Student: Which surface of the target, a bacterial NifU family protein, does this nanobody cover?

The target is: MAGYKGPLVKPEVKALDAGEVQGVDRELIAKVLEVLDRDVRPGLKRDGGDIQVLAVEEGVVKVKMAGACFGCGAQKRTVEDGIKNHLMRLIPEIKGVEDHTLNIPA

The starting binder is: QVQLQESGGGTVQPGGSLKLSCSAAPEYSSSLDVMGWFRQAPGQEREFVAGILLFFGTPYYADSVKGRFTISRDNAMNAVYLQMNSVKAEDTAVYYCAASDYPGKYWSEKDFNYWGQGTQVTVSS

Here is the predicted structure of the unmutated complex.
């Protein structure tokens, strides 16, 4: 299941909206969304991608990412690590970032 | 203890262009999150000009230079550049490259840990 250019269903990525993010700590969610919108999304959009936050639970930000390199494990993993490091440095409560882009076939 | 090296300063006529460069030694490049430029005219406080997040490439500009200056990065060269177009007399200052291993929120002098020695830009007829 290499899948990079196959019949993969690309994820739809929406504008960041706090009301659609799962999690109980609404202030933390707002901080995460603010940082991503300010620092991360402009660069991702310039490269043909974007990011959506699905949940912030127990310090873990669960995301869905899309872009020209979607399904391209190395580039996506590098971007995920960069986002994790950026968020953890700016928001002490953040412990990690998980990519939950679930449209890649097994 | 990051070593920053600026270059490109000099004299330019009003309306002209100048390109500043700043590089960090290769052993520091993986530890930096942000680089940017500040400037200081005689008798003034050091003010933010432009900055860029090294990983994401996201640029930021002071209102006074927006549309005239462009910051860019070259990760292969461990460098950032400030392209100054349509320069004005008010752009005359010592320009300092600055860097941090912490991205900061406010783009203020206090958000930057490492500083170059400065390069003079003079806009005169």
């Amino acid at each position: 299941m290499a899948g990079y250019k196959g019949p993969l269903v690309k994820p739809e990525v929406k504008a960041l909206d706090a009301g659609e993010v799962q999690g109980v700590d609404r202030e933390l969610i707002a901080k995460v969304l603010e940082v991503l919108d300010r620092d991360v999304r402009p660069g991702l959009k310039r490269d043909g991608g974007d990011i959506q936050v699905l949940a912030v639970e127990e310090g873990v930000v669960k995301v869905k990412m899309a872009g020209a390199c979607f399904g391209c494990g190395a580039q996506k993993r590098t971007v995920e690590d960069g986002i994790k490091n950026h968020l953890m440095r700016l928001i002490p409560e953040i412990k990690g970032v998980e990519d939950h882009t679930l449209n890649i076939p097994a | 203890q990051v070593q920053l090296q600026e270059s490109g300063g000099g004299t330019v006529q009003p309306g002209g262009s100048l390109k500043l460069s700043c590089s960090a030694a290769p052993e520091y490049s993986s530890s930096l999150d942000v680089m940017g430029w500040f400037r200081q005219a005689p008798g003034q406080e050091r003010e933010f000009v432009a900055g860029i997040l090294l990983f994401f490439g996201t640029p930021y500009y002071a209102d006074s230079v927006k549309g005239r200056f462009t910051i860019s990065r070259d990760n292969a060269m461990n460098a950032v550049y400030l392209q100054m177009n349509s320069v004005k007399a008010e752009d005359t200052a010592v320009y300092y490259c600055a860097a941090s291993d912490y991205p900061g929120k406010y783009w203020s002098e206090k958000d930057f840990n490492y500083w170059g020695q400065g390069t003079q830009v003079t806009v005169s007829s």

Tutor: A mostly helical patch, spanning target Arg38 to Arg46 and Thr78 to Leu90. The binder's CDR2 reaches both stretches, while CDR1 and CDR3 meet the second. Numbering is sequential along each chain, with no antibody scheme. The structures and the effects of substitutions are all computed predictions, not measurements.

Student: Briefly, how do Gly104 to Pro, Lys105 to Arg and Ser108 to Val in CDR3 change binding?

Tutor: They boost predicted binding, and this mutant becomes the current lead. Lys105 only grazes target Arg38, whereas Arg105 rests against target Leu90 and hydrogen-bonds to its backbone. Pro104 makes little contact but may stiffen the loop, and Val108 has no steady partner. Arginine's reach plausibly helps, though the three effects cannot be separated.

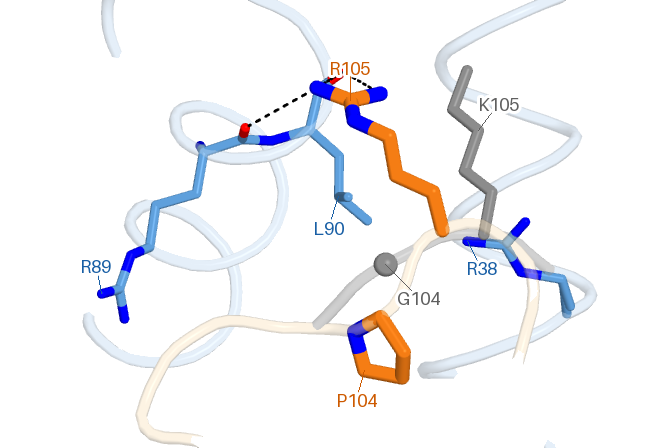
Lys105 to Arg and Gly104 to Pro near target Arg38, Arg89 and Leu90, with old side chains gray, new ones orange and target residues blue. Dashes in these pictures mark polar contacts in a single prediction; some don't hold up in repeat predictions, and the text doesn't count them.

Student: True or false: relative to the current lead, Phe56 to Tyr would favor binding.

Tutor: False; it is predicted to disfavor binding strongly. In CDR2, Phe56 nestles among target Val40, Gly82, Ile83 and His86. With tyrosine, the binder cannot be placed reliably. This largely nonpolar pocket may accommodate an added hydroxyl poorly.

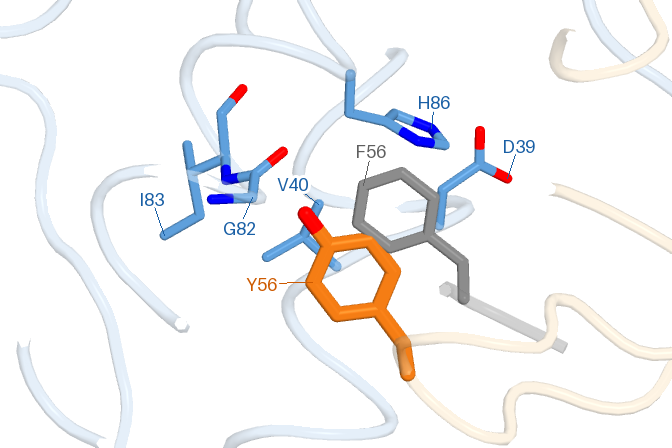
Phe56 to Tyr with target Val40, Gly82, Ile83 and His86.

Student: If we swap Pro59 to Thr, does the binder hold on any differently?

Tutor: Yes, it is predicted to hold on better, and this becomes the current lead. Pro59 only brushes target Arg46 and Thr59 has no steady contact, so contacts don't explain the gain. Removing proline may let CDR2 relax.

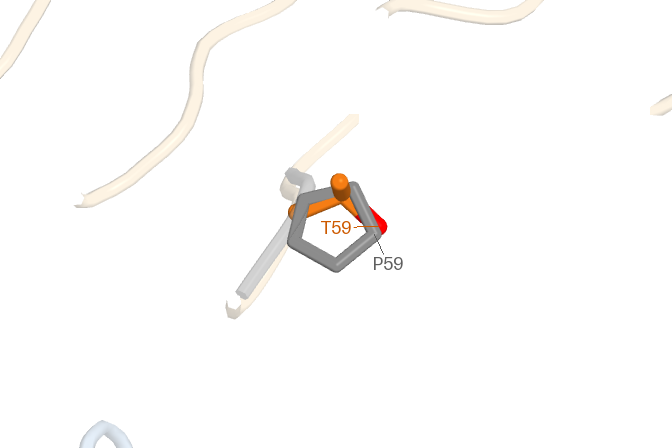
Pro59 to Thr, with the old binder laid onto the new pose.

Student: Are Phe55 to Trp, Phe56 to Ser and Pro103 to Met expected to increase affinity?

Tutor: No; a large decrease is expected. The binder shifts, with Trp55 taking over Phe56's pocket and Ser56 bonding to the target backbone. Pro103 lies against target His86, Arg89 and Leu90, but Met103 keeps only His86. Binder Tyr60 and Arg105 also lose hydrogen bonds, so refilling the pocket seems insufficient.

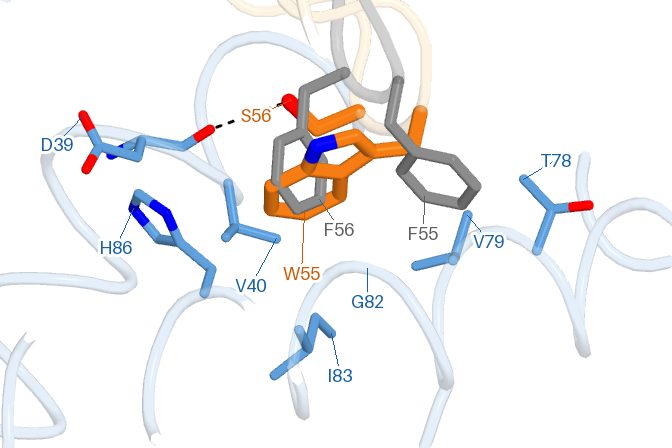
Phe56 to Ser and Phe55 to Trp with target Val40, Gly82, Ile83 and His86.

Student: How does Phe55 to Gly look for binding?

Tutor: Poor; predicted binding deteriorates. The ring covers target Thr78 and Gly82, while glycine loses that contact and the binder shifts. Target Gly82 has no side chain, which probably leaves a flat spot suited to a ring.

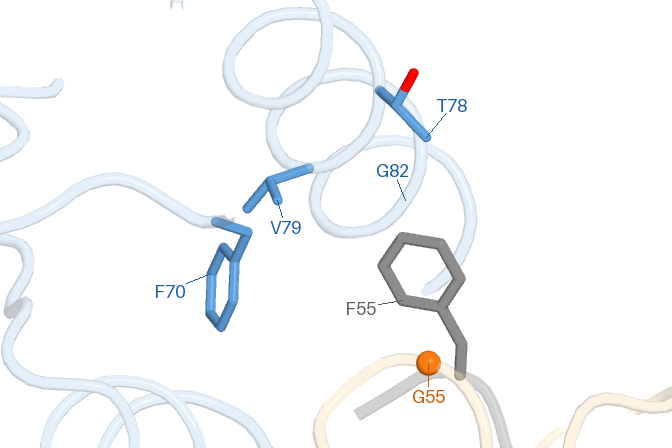
Phe55 to Gly with target Thr78, Val79 and Gly82.

Student: Would ordering Pro103 to Leu give me a better binder?

Tutor: No, a far worse one is predicted. Leucine keeps target His86 and Leu90 but loses Arg89. The binder moves, costing Tyr102 its packing against target Arg89 and Arg105 its bond to target Leu90. Proline's compact, rigid ring seems to position its neighbors in a way hydrophobicity alone cannot.

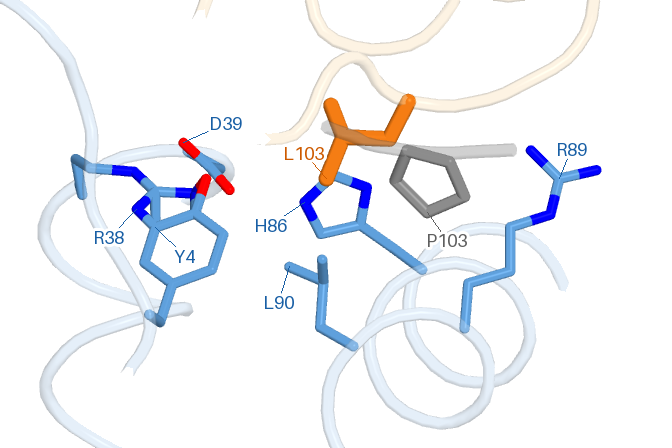
Pro103 to Leu with target His86, Arg89 and Leu90.

Student: What do Thr58 to Val, Asp101 to Trp and Pro103 to Ile do to binding?

Tutor: They sharply erode predicted binding, and no dependable arrangement emerges. In the current lead, Thr58 hydrogen-bonds to target Asp39's backbone, and Asp101's backbone bonds to target Arg89. Valine lacks threonine's hydroxyl, but losing Pro103 could also account for the drop.

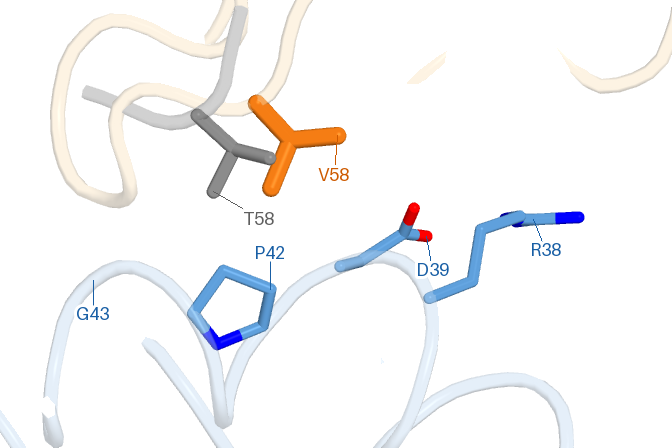
Thr58 to Val with target Asp39, Pro42 and Gly43.

Student: True or false: Asp33 to Glu, Thr58 to Arg and Tyr106 to Phe would favor binding.

Tutor: False; modelled binding is much weaker. Glu33 preserves the salt bridge to target Arg89, and position 106 still has no steady contact. Arg58 stays against target Asp39 and Pro42, but its hydrogen bond moves from Asp39's backbone to Arg38's. A long cation may be unwelcome beside target Arg38, though the contacts hardly explain so large a loss.

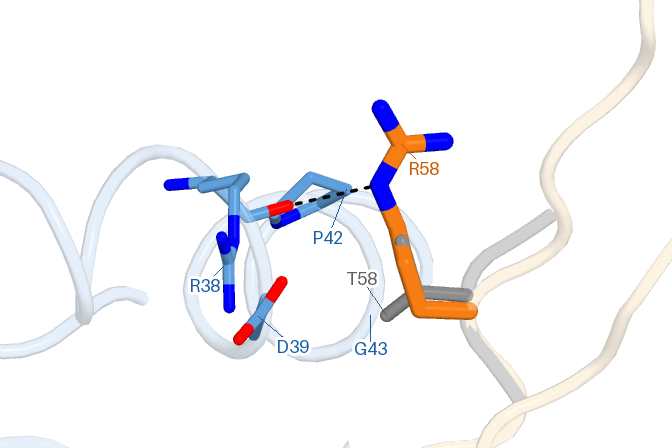
Thr58 to Arg with target Arg38, Asp39 and Pro42.

Student: With Pro103 to Tyr, Pro104 to Leu and Arg105 to Thr, does the grip change?

Tutor: Yes, the binder is predicted to lose much of its hold. Tyr103 retains only target His86, Leu104 loses the backbone bond that Pro104 now makes to target Arg38, and Thr105 merely skims target Arg38 and Leu90. Removing both prolines may undo the loop's shape.

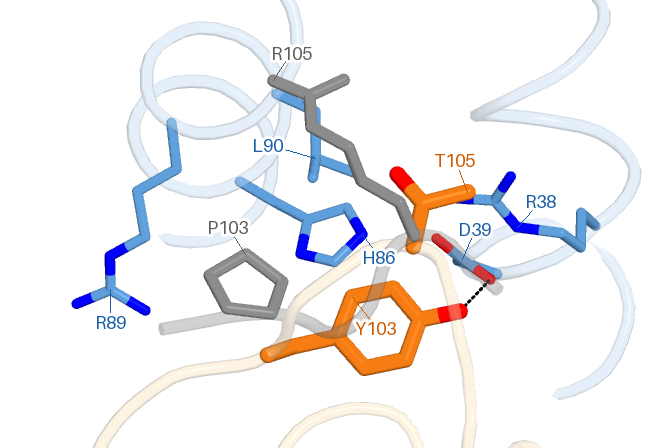
Pro103 to Tyr and Arg105 to Thr with target Arg38, His86 and Leu90.

Student: Should Pro103 to Phe, Arg105 to Ser and Trp107 to Phe raise affinity?

Tutor: No; a steep fall is expected, with no trustworthy placement of the binder. Trp107 has no steady target contact to lose, so likelier causes are a bulky ring replacing Pro103 and a serine too short to reach target Leu90.

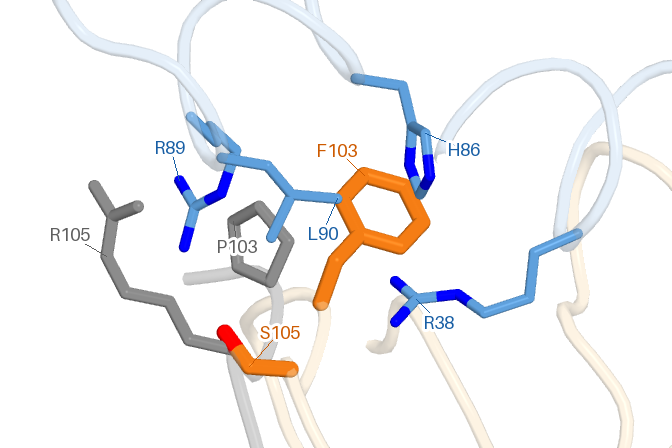
Pro103 to Phe and Arg105 to Ser with target His86, Arg89 and Leu90.

Student: How do Tyr60 to Arg, Asp101 to Tyr and Arg105 to Asn look?

Tutor: Poor; computed binding declines. Tyr60, in CDR2, hydrogen-bonds to target Asp39 and the backbone of Arg38. Arg60 does neither, despite a charge that might suit aspartate. Tyr101 loses the bond to target Arg89, and Asn105 keeps its backbone bond to target Arg38 but releases Leu90.

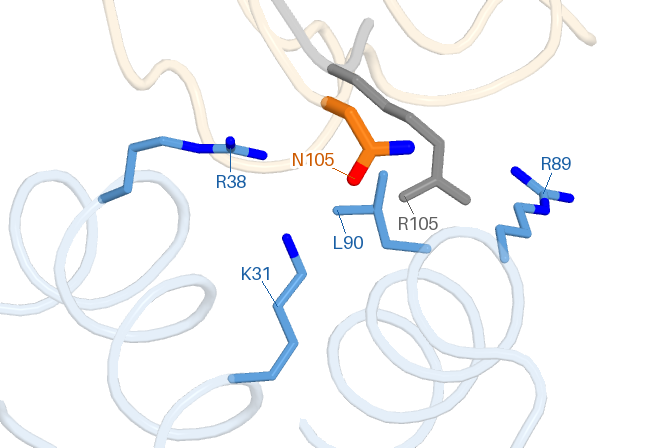
Arg105 to Asn with target Arg38, Arg89 and Leu90.

Student: Would I get a better binder by ordering Asp33 to Gln, Val34 to Ala and Tyr102 to Ser?

Tutor: Yes, a better one is predicted, and it becomes the current lead. In CDR1, Gln33 gives up the salt bridge to target Arg89, and position 34 has no steady contact either way. In CDR3, Ser102 gives up tyrosine's packing and hydrogen bond with that same arginine. The contacts don't explain the gain, but they suggest these interactions are dispensable.

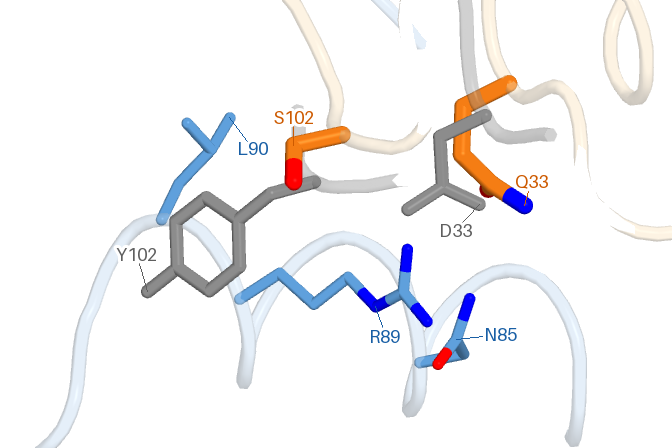
Tyr102 to Ser and Asp33 to Gln with target Asn85, Arg89 and Leu90.

Student: How does Tyr60 to Asp change binding?

Tutor: It erodes predicted binding. The bonds to target Arg38 and Asp39 disappear, the binder shifts, and its Leu53 leaves target His86. Aspartate is probably too short to replace tyrosine, and target Asp39 may repel it.

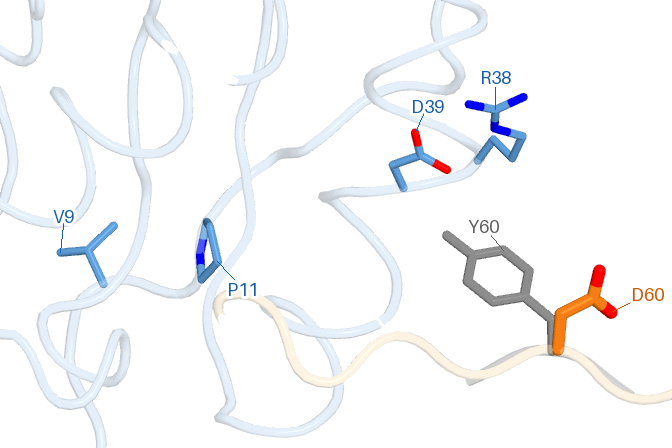
Tyr60 to Asp with target Arg38 and Asp39.

Student: True or false: Gly57 to Arg, Pro103 to Leu and Arg105 to Gly would improve on the current lead.

Tutor: False; predicted binding is far weaker. Position 57 keeps its backbone bond to target Arg46, but Leu103 and Gly105 both let go of target Leu90. Binder Tyr60, Asp101 and Pro104 lose hydrogen bonds too. The spreading disruption resembles that of Pro103 to Leu alone.

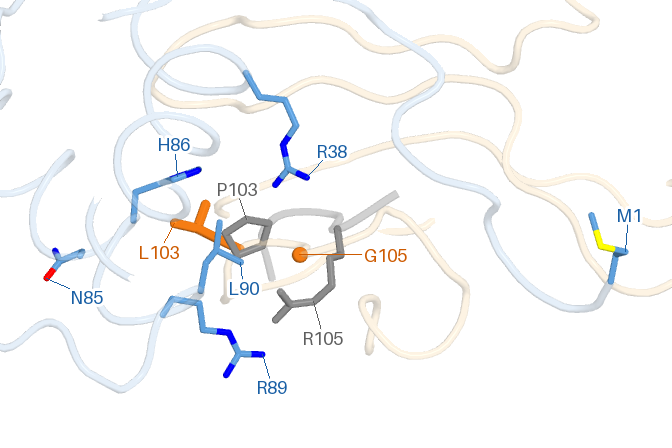
Pro103 to Leu and Arg105 to Gly with target Arg38, His86, Arg89 and Leu90.

Student: If we swap Asp101 to Tyr, Arg105 to Val and Tyr106 to Ile, does it hold on differently?

Tutor: Yes, it is predicted to lose hold. Tyr101 and Val105 keep their backbone bonds to target Arg89 and Arg38, respectively, and Ile106 gains packing and a backbone bond with target Tyr4. That apparently fails to repay the loss of arginine's contacts with target Leu90.

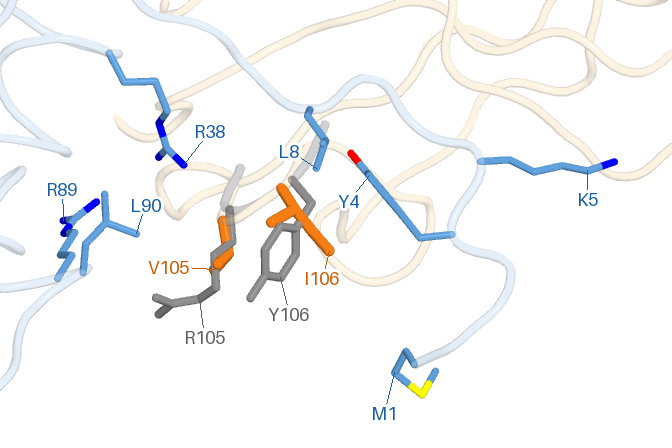
Arg105 to Val and Tyr106 to Ile with target Tyr4, Arg38 and Leu90.

Student: Is higher affinity expected from Phe56 to Tyr, Tyr60 to Asn and Asp101 to Asn?

Tutor: No; much lower affinity is expected. Tyr56 occupies the pocket and bonds to the backbone of target Gly82 and Ile83, but the binder shifts and its Phe55 leaves Gly82. Asn60 loses the bonds to target Arg38 and Asp39, while Asn101 keeps its own to target Arg89. Satisfying the new hydroxyl may come at the cost of the surrounding fit.

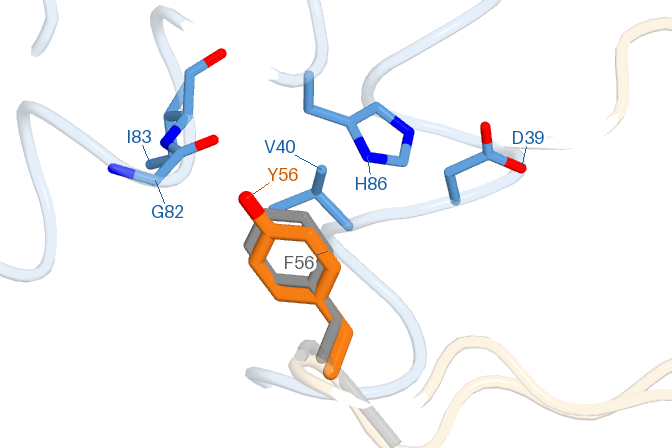
Phe56 to Tyr with target Val40, Gly82, Ile83 and His86.

Student: How do Phe55 to Asn, Thr59 to Gln and Arg105 to Tyr look for binding?

Tutor: Very poor; modelled binding deteriorates greatly. Polar Asn55 abandons target Thr78, Val79 and Gly82, and Gln59 only grazes target Arg46. Tyr105 still leans on target Leu90 but lacks Arg105's hydrogen bonds. Losses in both loops probably add up.

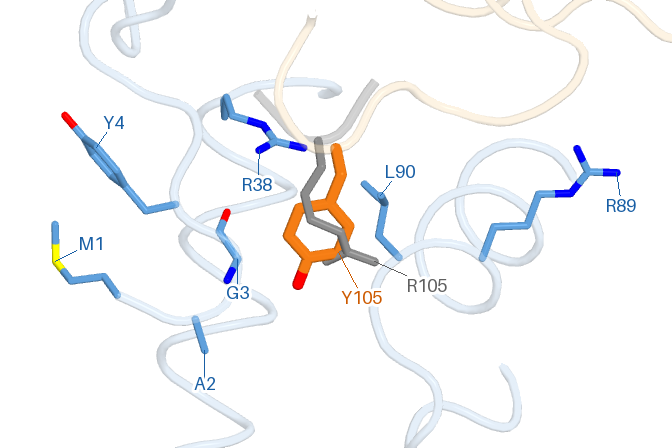
Arg105 to Tyr with target Arg38, Arg89 and Leu90.

Student: Which design is best overall?

Tutor: The one carrying Gln33, Ala34, Thr59, Ser102, Pro104, Arg105 and Val108. It is predicted to bind far better than the starting binder, with a confidently modelled interface.

Its sequence is: QVQLQESGGGTVQPGGSLKLSCSAAPEYSSSLQAMGWFRQAPGQEREFVAGILLFFGTTYYADSVKGRFTISRDNAMNAVYLQMNSVKAEDTAVYYCAASDSPPRYWVEKDFNYWGQGTQVTVSS

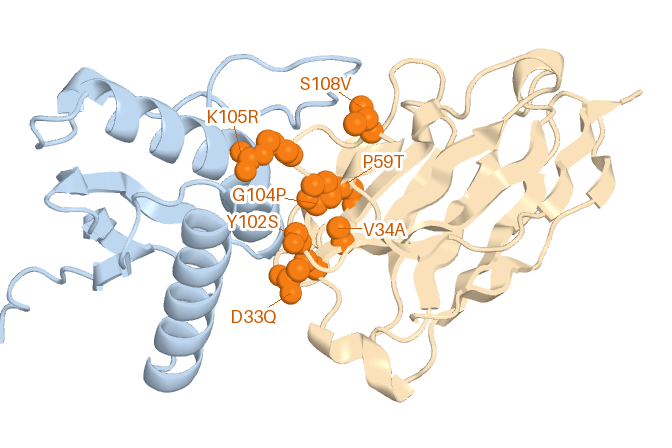
The final complex, with the target pale blue, the binder pale orange and side chains that differ from the start as orange spheres.

Student: So what does this target want from a binder?

Tutor: In CDR2, the predictions favor nonpolar rings: Phe55 over target Thr78, Val79 and Gly82, and Phe56 between target Val40, Ile83 and His86. Beside them, the hydroxyl-bearing Thr58 and Tyr60 supply hydrogen bonds around target Asp39. In CDR3, they favor compact Pro103 against target His86, Arg89 and Leu90, followed by Pro104 and a long Arg105 that links target Arg38 to Leu90. The evidence for binder positions 58, 104 and 105 comes only from combined substitutions.

They disfavor removing the ring at 55, adding a hydroxyl at 56, replacing Tyr60 with a charged or short side chain, and enlarging Pro103. A salt bridge to target Arg89 appears optional, and new contacts seem worth little if they disturb the fit of these two loops.